The target is phosphoglycolate phosphatase from unclassified Desulfobacterales, possibly a single domain of it.

Target sequence: MKDIKVVVFDCDGVLFNTDRANRAYYNAVLRRLGKPEITAEQFAFVHMHAVAVSMRYLFPDDLEHQAAERFRREMDYRPFVQEMEMEPGLIPLLSRLRPRYKTAIATNRTDTMDTVIKAHGLTDYFDLVICARDVVNPKPHPEPLQKILTYFHTDPRQTVYVGDSDVDARTAEGAGVFFVAYKNAALSADYHLNRMEDLEAILNGTPMHAD

Starting minibinder sequence: MTDLQEFNKKLLDLMLKYGGAISSREEWLEEEYNLAKFYLKYKKGELTKEEAFKKMDEKADEIIEEH

Computed backbone of the complex, before any changes:
Amino acid sequence: MKDIKVVVFDCDGVLFNTDRANRAYYNAVLRRLGKPEITAEQFAFVHMHAVAVSMRYLFPDDLEHQAAERFRREMDYRPFVQEMEMEPGLIPLLSRLRPRYKTAIATNRTDTMDTVIKAHGLTDYFDLVICARDVVNPKPHPEPLQKILTYFHTDPRQTVYVGDSDVDARTAEGAGVFFVAYKNAALSADYHLNRMEDLEAILNGTPMHAD
Amino acid sequence: MTDLQEFNKKLLDLMLKYGGAISSREEWLEEEYNLAKFYLKYKKGELTKEEAFKKMDEKADEIIEEH
Repeated sequence: MKDIKVVVFDCDGVLFNTDRANRAYYNAVLRRLGKPEITAEQFAFVHMHAVAVSMRYLFPDDLEHQAAERFRREMDYRPFVQEMEMEPGLIPLLSRLRPRYKTAIATNRTDTMDTVIKAHGLTDYFDLVICARDVVNPKPHPEPLQKILTYFHTDPRQTVYVGDSDVDARTAEGAGVFFVAYKNAALSADYHLNRMEDLEAILNGTPMHAD
Repeated sequence: MTDLQEFNKKLLDLMLKYGGAISSREEWLEEEYNLAKFYLKYKKGELTKEEAFKKMDEKADEIIEEH
């Protein structure tokens, strides 16, 4: 990759390991409705889908679903935000990248991202945050990345998106930006990354197709 | 690839196919579930994998035709 100016990060699975927080979140809702703790199969489903879809999956009965959604909307998210685990090496990396690189987040989170950023001391490390509420078409549609490109007035080929899922890979492809797969060898990507600290070397002079 | 991963790959392909037609986030989420539910029917034994994929294709075509 050459002449990179903008680095965009997904949140869940990239900035943070959210497995424990997400398990605790869904278990709180399941427990409230008298249901057993989430199974591994159920967790695989909810981890791949939007919360609204996951809630219909976990609570297929209409009355239970409505009750679960009401509880979810009233629930205090702060304990779950505190259980999110920042990826090792993230803040030192962001400190080294900035201000040379513009940094942004593209996430399918809707209304919790500000809380996450504040709770984990990330306020000064991102020039732009695009949440699902900021777009008509969330990921895998390219709109979130297209808004970021417009905001920074940058070429897609000067932009890198770091993601961990097929949703992210498809978003990057649709926007024409370089894709770096984080801790997911199964994805088709321009680069694969297993340690956050190795991203800087990729940006600084690694060939466009690092094998 | 697990069956769940295979269904999710199909789902994302279809969401991109109709995504330009949908004009609201609420409709986007509703249609995501309308496609994802065919995985659930497959897991319950109500559909074969091929039948579920065919129904997903038909639903995506319906979304496109209605917009």

All structures and outcomes here are computed predictions, and none has been tested by experiment.

The first step makes the substitution p.Tyr33Leu, and this binder is predicted to bind the target less avidly than the baseline, which is the starting design. Tyr33, in the binder's second helix, packs against target Val53 and Arg56. With leucine there, the binder cannot be placed reliably on the target. A shorter, branched side chain may be a poor replacement for a flat ring, so the substitution is dropped.

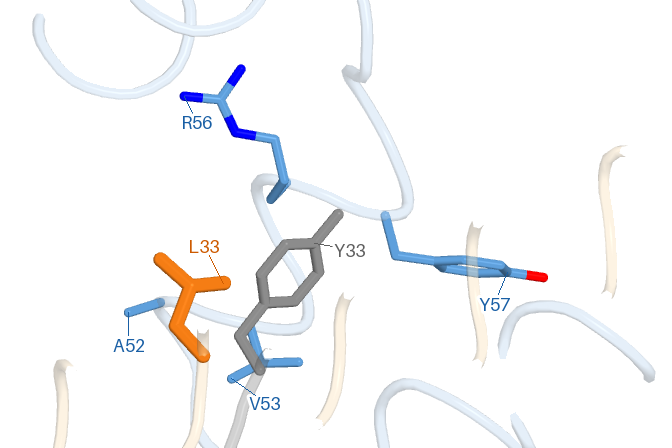
Binder p.Tyr33Leu beside target Val53 and Arg56, with the old side chain gray, the new one orange and target residues blue. In every panel, a dashed line is a polar contact in that particular model; the discussion ignores those that don't recur across predictions.

The p.Tyr33Phe variant looks, in prediction, like neither a better nor a worse binder than the baseline. Phenylalanine keeps the packing on target Val53 and Arg56. Taken with the leucine result, this suggests that the ring matters and its hydroxyl is dispensable. Tyr33 stays.

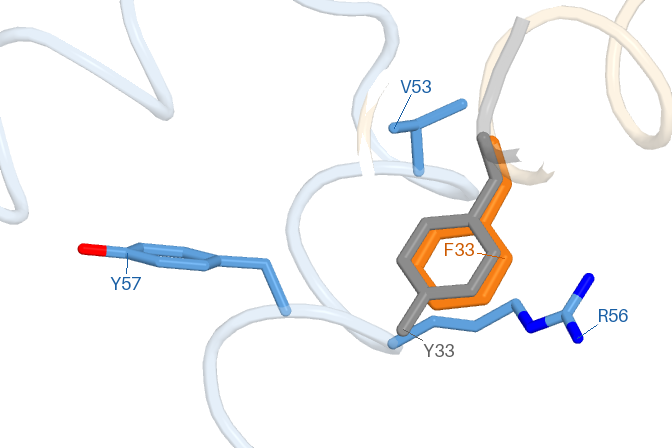
Binder p.Tyr33Phe with target Val53, Arg56 and Tyr57.

As far as predicted binding goes, p.Ile22Ala is neutral. Ile22 lies in the loop between the binder's helices and only grazes target Val136 and Asn137, as does alanine, so its bulk seems to contribute little. A salt bridge appears between binder Glu30 and target Arg56 without any net benefit, and Ile22 is kept.

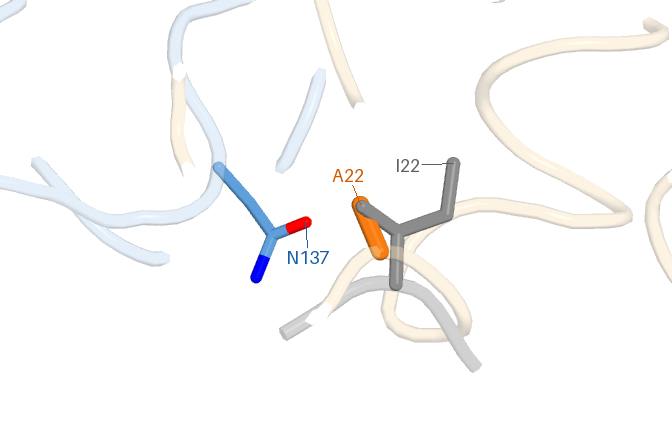
Binder p.Ile22Ala near target Asn137.

The binder with p.Leu12Ala is expected to bind less avidly than the baseline. Leu12, in the binder's first helix, rests on target Pro140, Asp166, Val167 and Arg170. The alanine variant has no dependable binding position, probably because a methyl group cannot cover this patch.

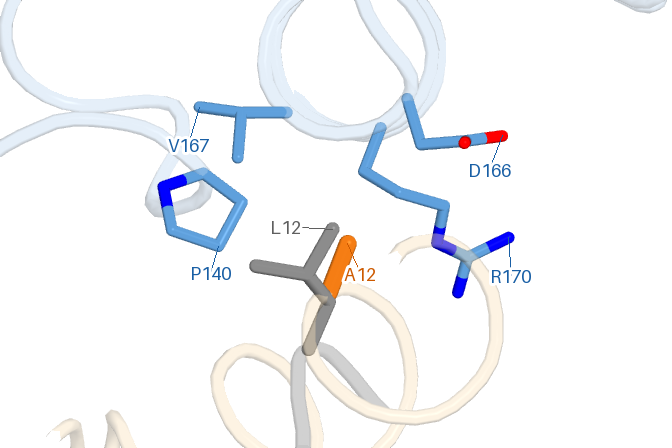
Binder p.Leu12Ala with target Pro140, Asp166, Val167 and Arg170.

The p.Leu12Val variant is modelled as a worse binder than the baseline, and its placement is also uncertain. Valine is hydrophobic, but it is shorter than leucine and less favorable in a helix. Both smaller residues fall short, which suggests that leucine's reach is needed. Leu12 remains.

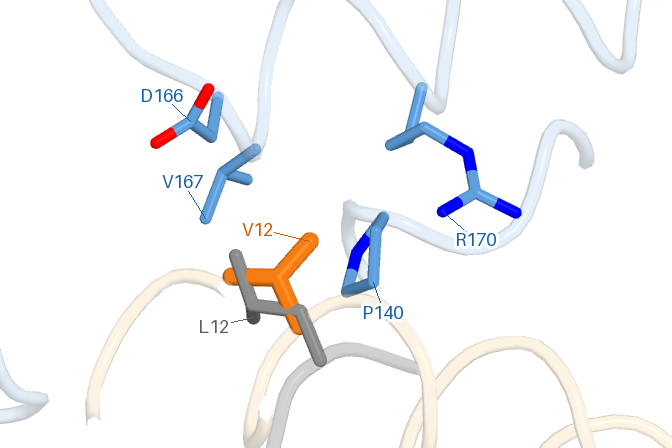
Binder p.Leu12Val with target Pro140, Asp166, Val167 and Arg170.

For predicted binding, p.Arg25Glu is detrimental. Arg25, in the binder's second helix, lightly brushes target Thr110, Ala132, Arg133 and Val136. Glutamate might seem a natural partner for Arg133, yet no convincing complex emerges. The faint original contacts do not explain the loss, and the substitution is discarded.

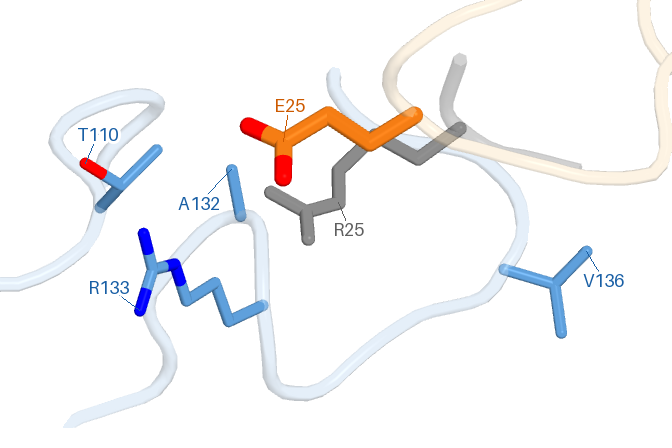
Binder p.Arg25Glu with target Thr110, Ala132, Arg133 and Val136.

With p.Leu16Lys, the binder is predicted to bind far less avidly than the baseline. Leu16, in the binder's first helix, packs on target Pro140 and Arg170, whereas the lysine variant finds no well-defined position. Lysine probably gives up compact nonpolar packing while bringing a positive charge close to Arg170. It is not kept.

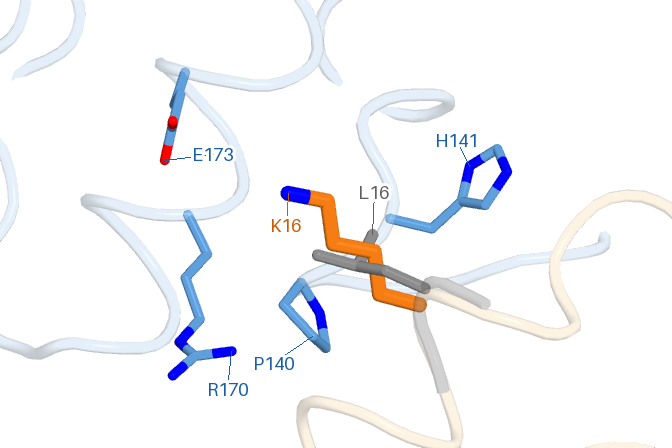
Binder p.Leu16Lys with target Pro140, His141, Arg170 and Glu173.

The p.Leu16Ile variant looks about equal to the baseline in predicted binding. Isoleucine preserves the contacts with target Pro140 and Arg170. This position therefore seems to want an uncharged, hydrophobic side chain, with some latitude in shape. The baseline keeps Leu16.

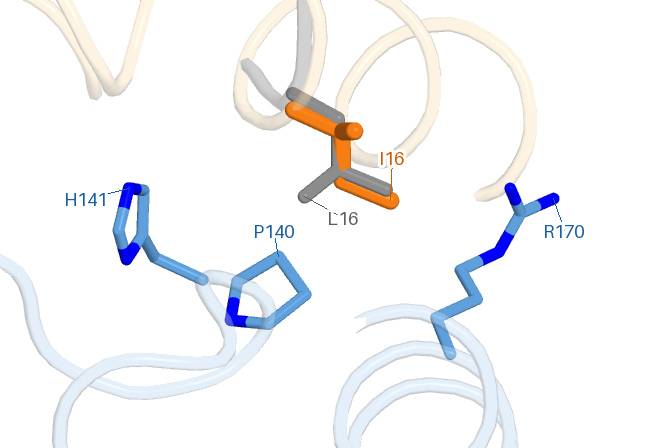
Binder p.Leu16Ile with target Pro140, His141 and Arg170.

In the computed binding, p.Glu32Leu is strongly detrimental. Glu32, in the binder's second helix, hydrogen-bonds to target His49 and packs on Val53. Leucine could in principle supply packing but cannot make the hydrogen bond, and the arrangement of the complex becomes uncertain. The polar tip of glutamate appears important, and it is retained.

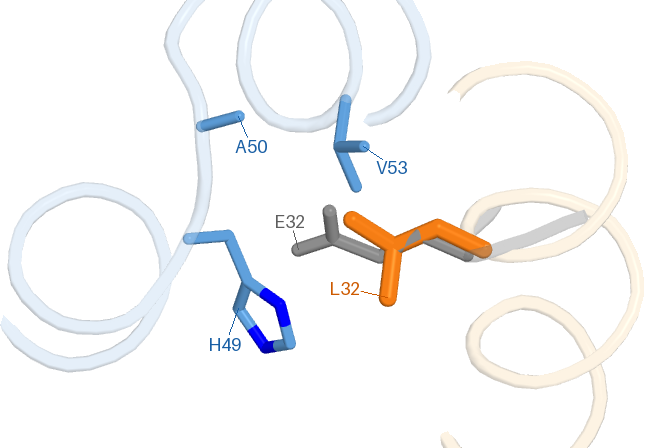
Binder p.Glu32Leu, laid onto the baseline's pose, with target His49, Ala50 and Val53.

The binder carrying p.Leu11Ile is expected to bind less avidly than the baseline. Leu11, in the binder's first helix, makes only glancing contact with target His49, yet the variant has no reliable placement. So small a contact does not account for this, although isoleucine's branching near the backbone may disturb the binder's own packing. Leu11 stays.

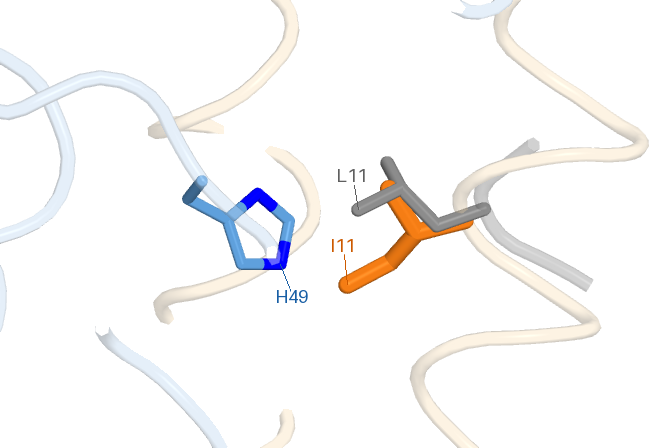
Binder p.Leu11Ile near target His49.

The p.Glu32Trp variant is predicted to be a worse binder than the baseline. Glutamate's contacts with target His49 and Val53 give way to a poorly defined complex. Tryptophan offers more surface but, like leucine, lacks an oxygen to accept a hydrogen bond, which may explain both losses. The baseline is still the starting design.

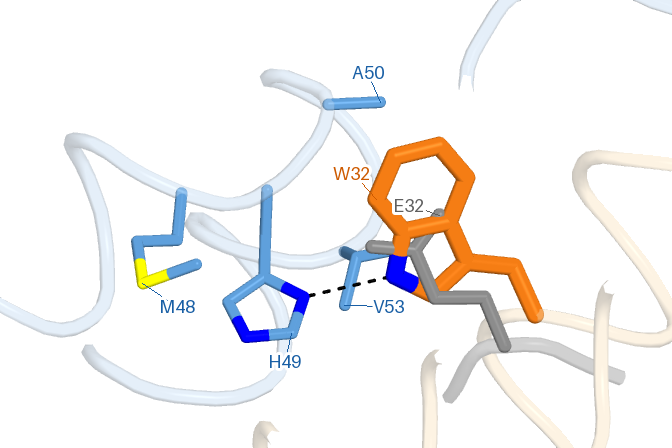
Binder p.Glu32Trp with target Met48, His49, Ala50 and Val53.

As far as predicted binding goes, p.Arg25Tyr is highly beneficial. Where the binder's arginine only skimmed the surface, tyrosine packs on target Thr110, Ala132 and Pro138. A broad, rigid ring plausibly suits these small, largely nonpolar side chains better than a flexible, charged one does. This variant becomes the baseline.

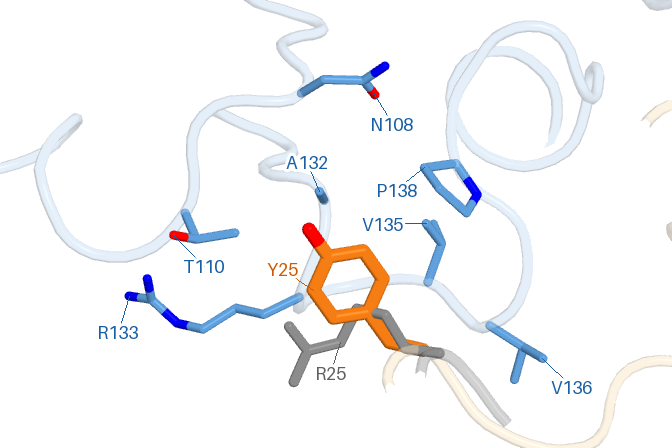
Binder p.Arg25Tyr with target Thr110, Ala132, Arg133 and Pro138.

Adding p.Asn8His gives a binder expected to bind more avidly than the baseline. Asn8, in the binder's first helix, packs on target Met48. Histidine keeps that contact, hydrogen-bonds to the Met48 backbone and also packs on His49, so a ring with polar nitrogens appears to fit well. Elsewhere, binder Leu40 gains contact with target Phe45 while binder Ala36 loses it, and the hydrogen bonds from binder Glu32 to target His49 and from binder Tyr39 to target Glu41 disappear. His8 joins Tyr25 in the baseline.

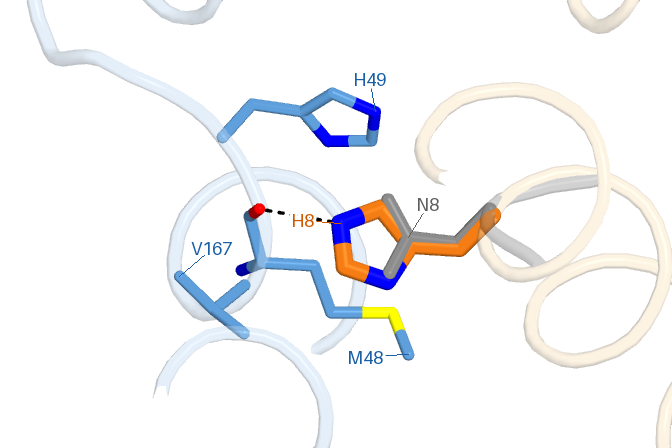
Binder p.Asn8His with target Met48, His49 and Val167.

The reversion p.Tyr25Arg looks, in prediction, like a worse binder than the baseline. Here binder Tyr25 packs on target Thr110, Ala132, Arg133 and Pro138, while arginine reaches only Ala132 and Arg133. This supports the inference that the ring earns its place by covering Thr110 and Pro138. Tyr25 is retained.

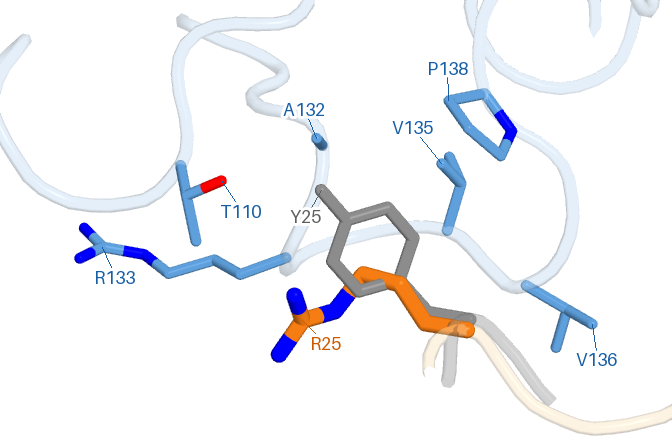
Binder p.Tyr25Arg with target Thr110, Ala132, Arg133 and Pro138.

For predicted binding, p.Met15Gln is beneficial. In this baseline, Met15 of the binder's first helix hardly meets target Pro140, whereas glutamine packs against it. Meanwhile, binder His8 loses its contact with target His49. Glutamine may suit a partly exposed site, but these small shifts do not clearly explain the gain. Gln15 is carried forward with His8 and Tyr25.

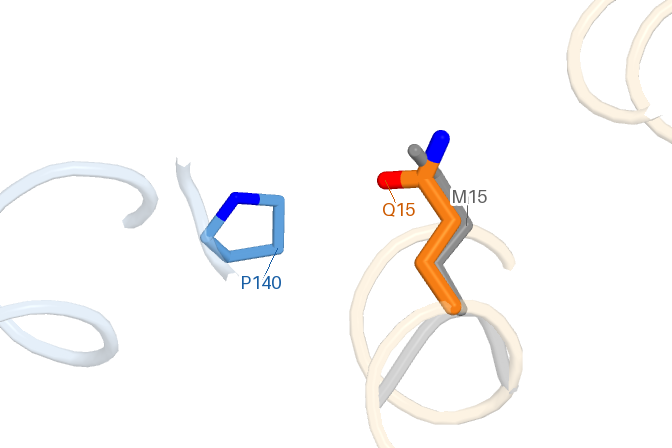
Binder p.Met15Gln beside target Pro140.

The binder with p.Leu40Glu is predicted to bind about as avidly as the baseline. Leu40, in the binder's second helix, packs on target Phe45 and Tyr57, and glutamate keeps only the Tyr57 contact. Hydrogen bonds return between binder Glu32 and target His49 and between binder Tyr39 and target Glu41, perhaps offsetting the lost packing. Leu40 stays.

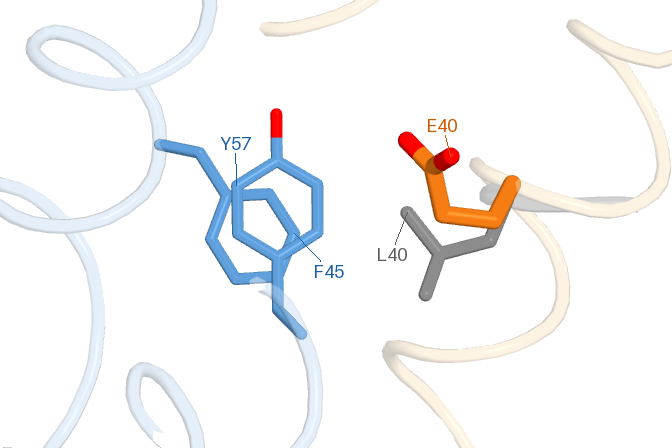
Binder p.Leu40Glu with target Phe45 and Tyr57.

Tried on the current baseline, p.Glu32Leu is modelled as a far worse binder. Binder Glu32 now hydrogen-bonds to the backbone of target Ala50 and still packs on Val53, and with leucine the complex is again unresolved. The hydrogen-bond partner has changed, but the need for an acceptor seems to persist. Glu32 is kept.

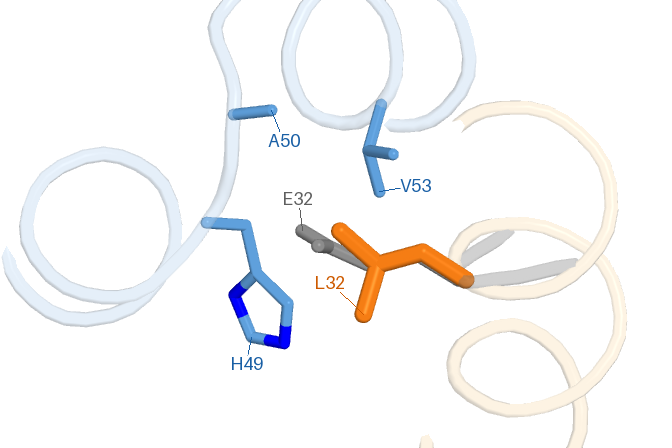
Binder p.Glu32Leu, laid onto the baseline's pose, with target His49, Ala50 and Val53.

In the computed binding, p.Gly19Asn is detrimental. Gly19, in the binder's loop, has only marginal contact with target Asn137 and His141. Asparagine packs on His141 and binder His8 regains target His49, but binder Trp28 loses its packing on target Asn137. The loop may depend on glycine's small size or backbone freedom, and added contacts need not mean a better fit. Gly19 remains.

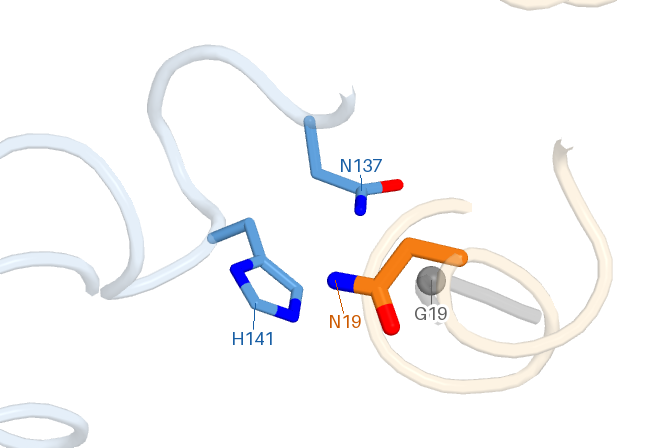
Binder p.Gly19Asn with target Asn137 and His141.

The best design overall combines p.Asn8His, p.Met15Gln and p.Arg25Tyr. It is predicted to bind far better than the starting design, through a confidently modelled interface.

Final sequence: MTDLQEFHKKLLDLQLKYGGAISSYEEWLEEEYNLAKFYLKYKKGELTKEEAFKKMDEKADEIIEEH

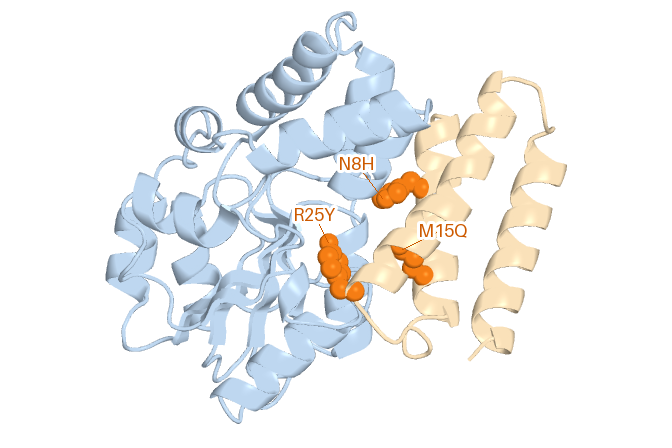
The final complex, with the target pale blue, the binder pale orange and the side chains that differ from the start as orange spheres.

On the binder's first helix, the predictions favor leucine at position 12 and leucine or isoleucine at 16, covering the target's Pro140 and Arg170. They prefer glutamine to methionine at 15, and histidine to asparagine at 8, where it bonds to the target's Met48 backbone. On the second helix, they favor tyrosine at 25 over target Thr110, Ala132 and Pro138, glutamate at 32 as a hydrogen-bond acceptor near target His49 and Ala50, and an aromatic ring at 33 against target Val53 and Arg56.

The modelled interface also includes salt bridges from binder Asp13, Glu26 and Lys43 to target Arg170, Arg133 and Glu41, respectively. Binder Leu4 and Tyr39 pack on target Phe45, and binder Trp28 on target Pro138. None of these binder positions is varied here, so their importance is untested.

Binder positions 22 and 40 tolerate the replacements tried. The predictions weigh most heavily against lysine at 16 and leucine at 32. They also disfavor smaller side chains at 12, arginine or glutamate at 25, tryptophan at 32, leucine at 33, isoleucine at 11 and asparagine in place of Gly19.